# Nanobody recognition of a helical tyrosine on the Omegavirus minor tail protein

A tyrosine on a helix of the Omegavirus minor tail protein lay at the heart of the site addressed here by a 120-residue nanobody. All structures and outcomes below were computed, and none was measured in a laboratory.

Target sequence: MSELGQKLIPFKYIQDRIVELAKEQPWRKSIGAYFISGQPECIIGHVLADIGVGADGTRLVNKNGVPTSSVSHLADTFDWNEFGVQTPTRRQIGWVQVVQSRQDCGDAWGEAVKRAGRR

Starting nanobody: QVQLVESGGALVQPGGSLRLSCAASGFTSSSGIMSWYRQAPGKEREWVAAIGLKRGFRSYEDSVKGRFTISRDDARNTVYLQMNSLKPEDTAVYYCARYLRRRGVTYNYWGQGTQVTVSS

That tyrosine, target Y13, was surrounded by binder I33 from CDR1 and A50, G52, F57 and S59 from CDR2. The framework met target K7, L8, P10 and K12, while CDR3 reached target E82–G84. Each variant was built on the best design so far, called the baseline, and compared with it. Mutations always refer to the binder.

## 1. A50F

Binder A50, in CDR2, rested against target Y13. With phenylalanine there, predicted binding was much weaker. No reliable complex emerged, suggesting that the space beside the tyrosine could not hold a second ring.

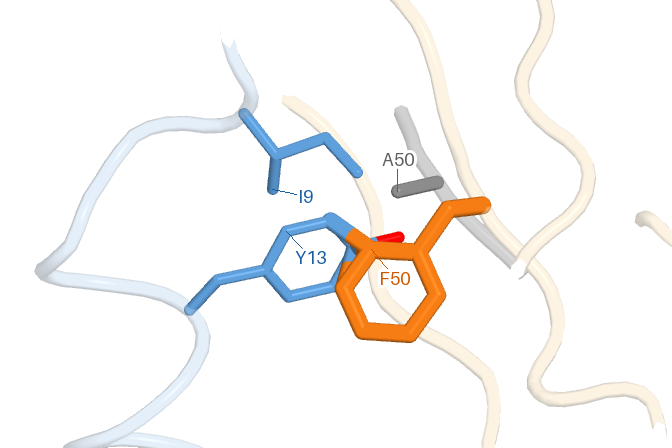
A50F near target I9 and Y13, with the old side chain gray, the new one orange and target residues blue. These views use one predicted model apiece and draw its polar contacts as dashes; only those that persist from model to model count as bonds in the text.

## 2. I33M+R55K+F57I

Binder I33 touched target I9, Y13 and I51; binder R55 bonded to target H46 and D50; and binder F57 covered target Y13, D16, R17 and E20. Replacing all three had a strongly negative predicted effect. The nanobody could not be placed with confidence, and no single mutation could be blamed.

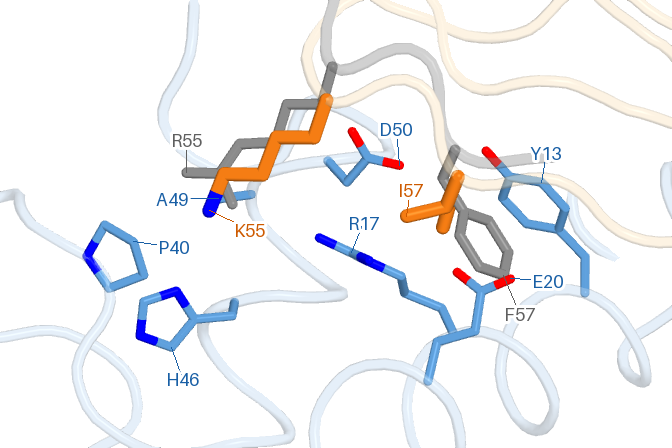
F57I and R55K with target Y13, R17, E20, H46 and D50.

## 3. F57L

This mutation changed only binder F57, the CDR2 ring lying along the target helix from Y13 to E20. The variant was predicted to bind much more weakly. Its position became uncertain, probably because leucine, although hydrophobic, lacks the broad, flat face of phenylalanine.

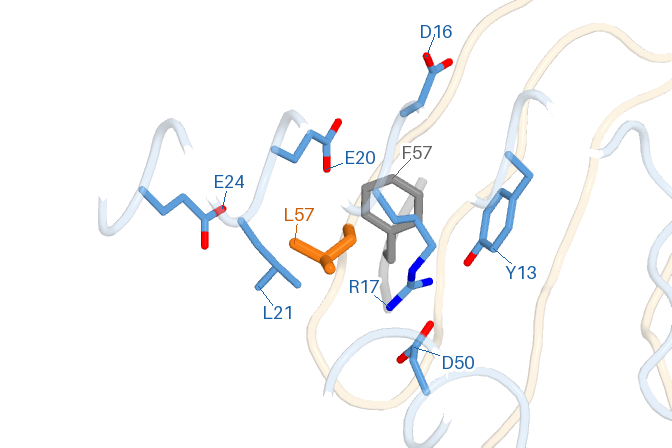
F57L beside target Y13, D16, R17 and E20.

## 4. G52P

In CDR2, binder G52 hydrogen-bonded through its backbone to target Y13. Proline made predicted binding far weaker and left no dependable pose. Its ring removes the amide hydrogen and restricts the backbone, either of which could have disrupted that contact.

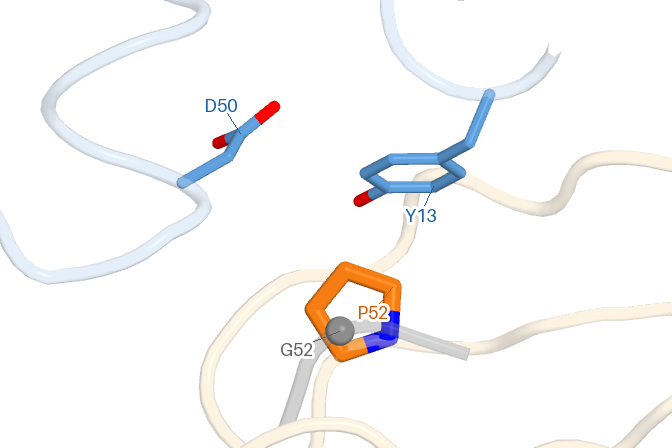
G52P with target Y13 and D50.

## 5. S35W+F57Q

Binder S35, in CDR1, only grazed target I9, whereas binder F57 lay across the target helix. The predicted effect of mutating both was strongly negative, with no convincing complex. Losing the ring may have sufficed, as in variant 3, so the role of tryptophan remained unresolved.

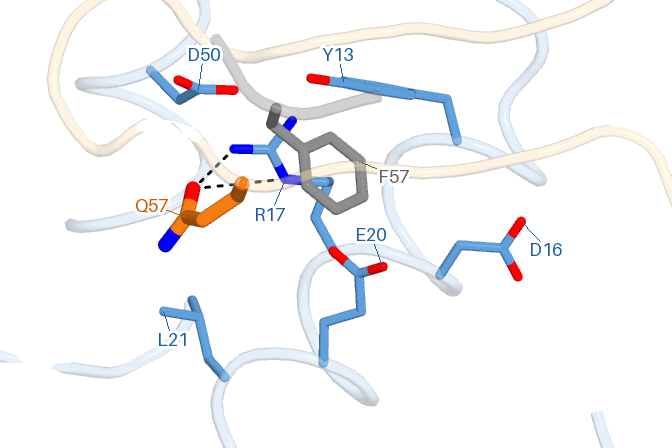
F57Q beside target Y13, D16, R17 and E20.

## 6. S35L+S59R

Two binder serines were replaced: S35, at the edge of target I9, and S59, which touched target Y13 and hydrogen-bonded to target D16. Predicted binding was much weaker. The binding mode was undefined, and either larger side chain might have crowded the interface.

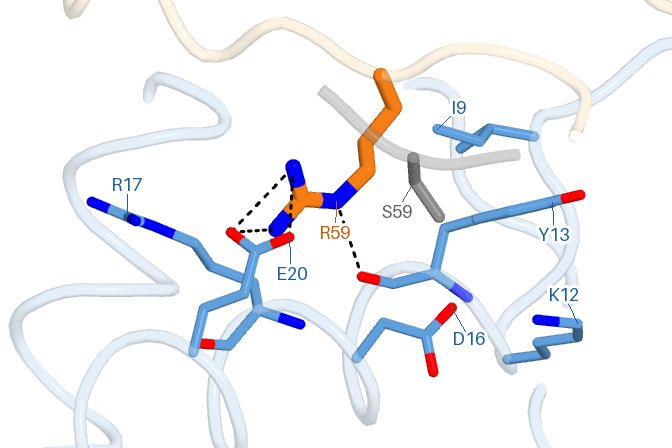
S59R among target K12, Y13, D16 and R17.

## 7. K54R+R55S

In CDR2, binder K54 had no steady partner. Its neighbour R55 bonded to target H46 and D50 but lay near the like charge of target R17. The double mutant was predicted to bind much more tightly and became the baseline.

Binder R54 took over the salt bridge to target D50, touched target A49 and hydrogen-bonded to the backbone of target H46, although it too lay near target R17. Binder S55 hydrogen-bonded to target D50, and binder R45 and W110 gained contact with target L4. Sharing the aspartate between two side chains may have suited the loop, but neither mutation was tested alone.

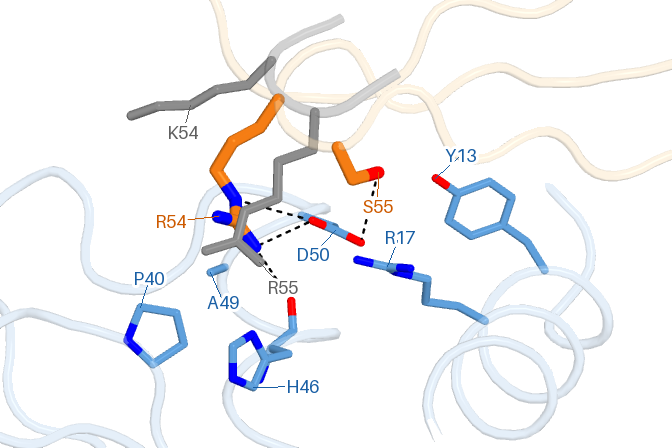
K54R and R55S with target R17, H46, A49 and D50.

## 8. A50S+R101N+N108Q

Binder A50 adjoined target Y13. In CDR3, R101 touched target F83 and formed a salt bridge with target E82, while N108 bonded to the backbone of target G5. Predicted binding was essentially unchanged, and the mutations were not retained.

Binder S50 still met the tyrosine, N101 contacted target V53 and the target E82 backbone, and binder Q108 made only glancing contacts. Binder R54 lost its salt bridge, so gains and losses may have balanced.

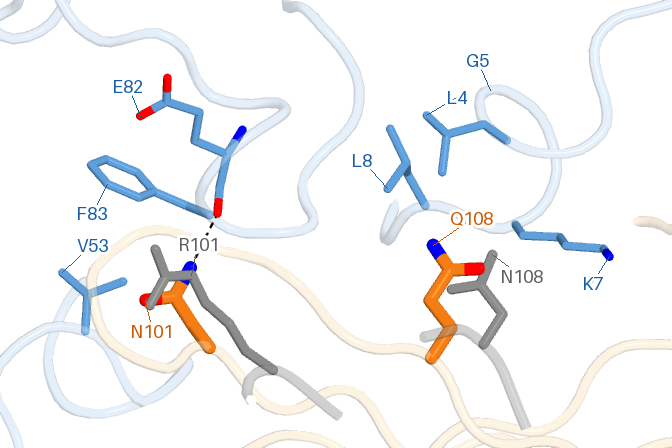
R101N and N108Q with target G5, L8, V53, E82 and F83.

## 9. S31T

Binder S31, in CDR1, only brushed target G52. The predicted effect of threonine was neutral, and the baseline stood. The new side chain scarcely reached target A55, consistent with a peripheral position.

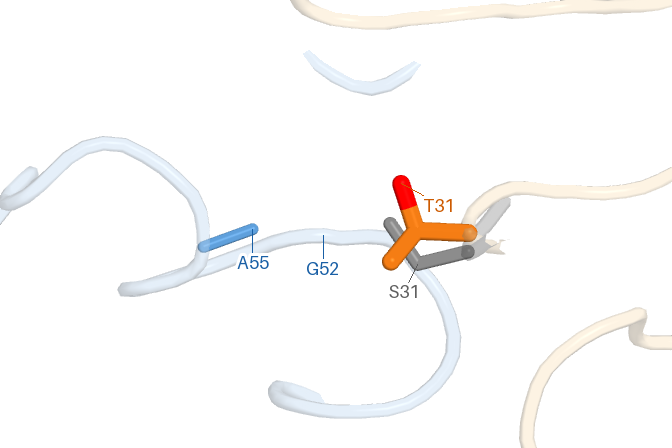
S31T near target G52 and A55.

## 10. T106I

Binder T106, in CDR3, leaned on target E82 and hydrogen-bonded to its backbone. With isoleucine, predicted binding was stronger, and the mutation was carried forward.

Binder I106 settled against target F83. Binder Y37 and A97 gained packing against target L8, while some contacts with target K7 disappeared. The added nonpolar contact plausibly outweighed the lost hydrogen bonds.

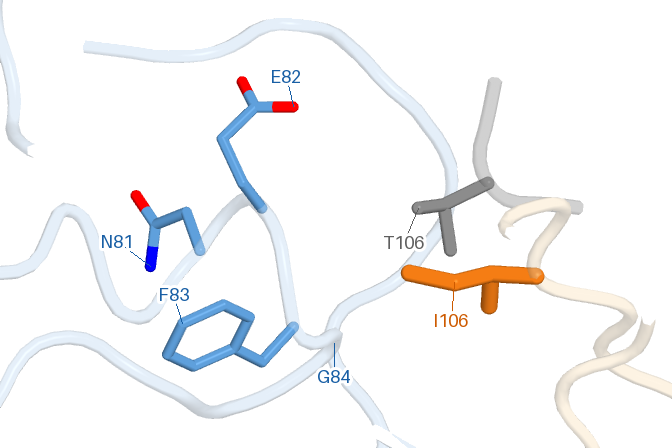
T106I beside target E82, F83 and G84.

## 11. Y99R+I106L

Binder Y99, in CDR3, lay against target L8, I9 and I51 and bonded to the backbones of target I51 and F83. Binder I106 also touched target F83. This variant was predicted to bind far more weakly.

The nanobody shifted, leaving its R99 against target L8 and G84 and its L106 against target E82. Placing a charge in the tyrosine's largely nonpolar niche was a likely cause, although leucine may have contributed.

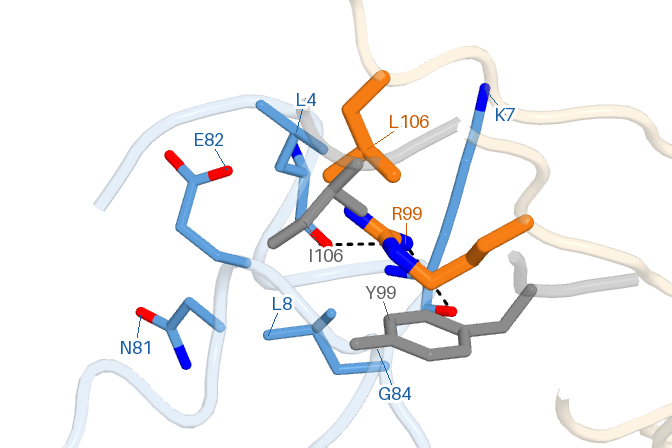
Y99R and I106L near target L8, E82 and G84, with the old binder laid onto the new pose.

## 12. G52N+R58K+R103G

Binder G52 made a backbone hydrogen bond to target Y13, while R58 in CDR2 and R103 in CDR3 had no lasting contacts. The predicted effect was positive, and all three mutations entered the baseline.

Binder N52 hydrogen-bonded to target Y13 and to both the side chain and backbone of target D50, which binder S55 also engaged. Binder K58 remained unpartnered, and G103 skimmed target D56. The contacts pointed to asparagine, but its contribution was not isolated.

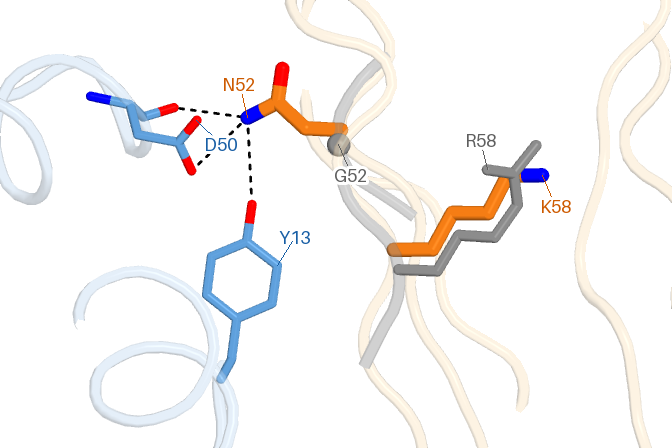
G52N and R58K with target Y13 and D50.

## 13. N52Y

Binder N52 linked target Y13 and D50. Substituting tyrosine gave much weaker predicted binding. No trustworthy arrangement was found, presumably because the ring was too large for the gap.

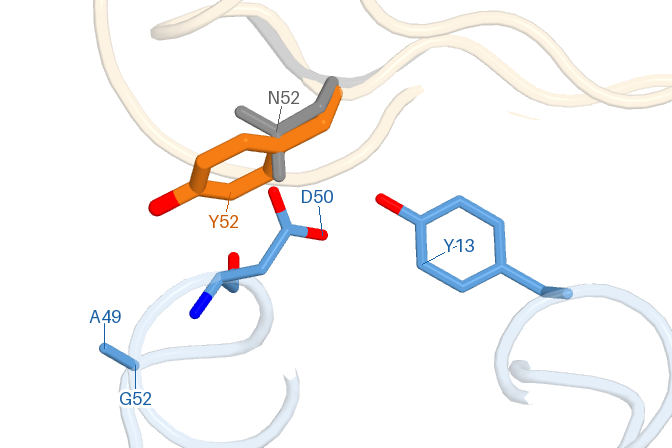
N52Y near target Y13 and D50, with the variant laid onto the earlier design's pose.

## 14. I33Y+F57L

Binder I33 nestled among target I9, Y13 and I51, and binder F57 covered the adjoining helical surface. Together the mutations had a strongly negative predicted effect and left the pose unresolved. Because F57L alone had done likewise, little could be inferred about I33Y.

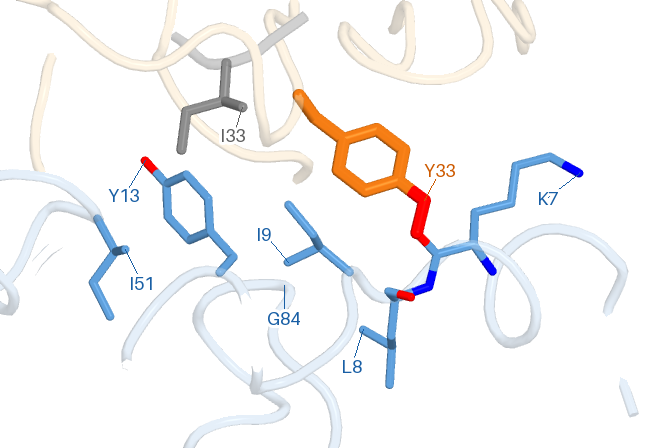
I33Y among target L8, I9, Y13 and I51.

## 15. S59Y

Binder S59, in CDR2, sat against target Y13 and D16, hydrogen-bonding to the latter. The tyrosine variant was predicted to bind much more weakly. It had no well-defined placement, suggesting that a hydroxyl fitted here on a short side chain but not on a bulky ring.

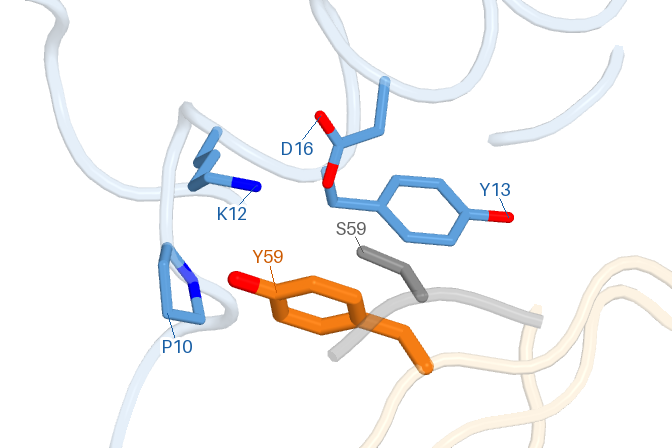
S59Y with target P10, K12, Y13 and D16.

## 16. N52K

Lysine replaced binder N52, the hydrogen-bonding partner of target Y13 and D50. Predicted binding was weaker. Binder K52 touched target D50 without forming a salt bridge, binder S55 lost its bond to that aspartate, and binder I33 parted from target I51. Opposite charge apparently could not replace the geometry of the shorter amide.

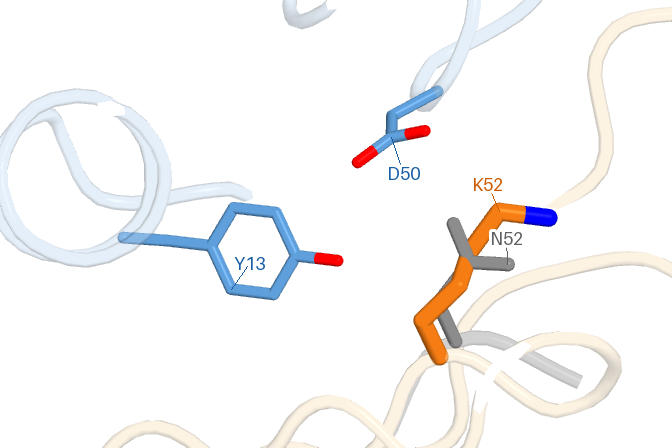
N52K beside target Y13 and D50.

## The resulting design and the preferences of the site

Variant 12 was the best overall. It carried G52N+K54R+R55S+R58K+R103G+T106I and was predicted to bind much more tightly than the starting nanobody, with a confidently modelled interface.

Final nanobody: QVQLVESGGALVQPGGSLRLSCAASGFTSSSGIMSWYRQAPGKEREWVAAINLRSGFKSYEDSVKGRFTISRDDARNTVYLQMNSLKPEDTAVYYCARYLRRGGVIYNYWGQGTQVTVSS

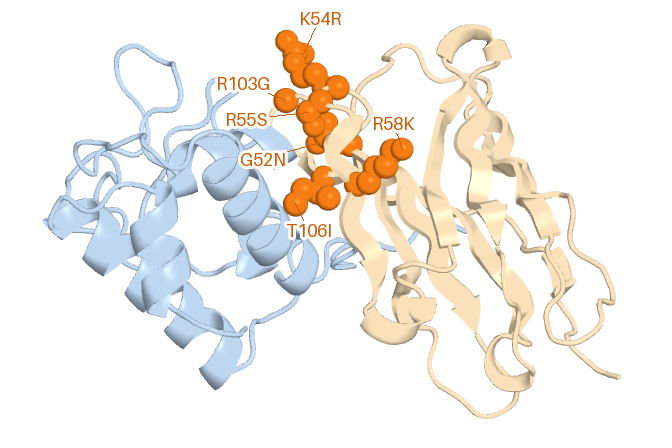
The final complex, with the target pale blue, the binder pale orange and side chains differing from the start as orange spheres.

Around target Y13, the predictions favored a close fit: an aromatic ring at binder position 57, a small residue at 50 and serine at 59, alongside I33, which was never varied alone. At target D50, they favored short hydrogen-bonding side chains at binder positions 52 and 55. The serine at 55 arrived with binder R54, although that arginine was not among the final design's main contacts.

On the nonpolar surface formed by target L8, I9, I51 and F83, the predictions favored binder Y99 and I106. Framework Y37, W47 and W110 added packing nearby, and binder D62 paired with target K12. The predictions argued against removing the ring at binder position 57, placing large aromatics at 50, 52 or 59, using proline or lysine at 52 and, less certainly, introducing a charge at 99.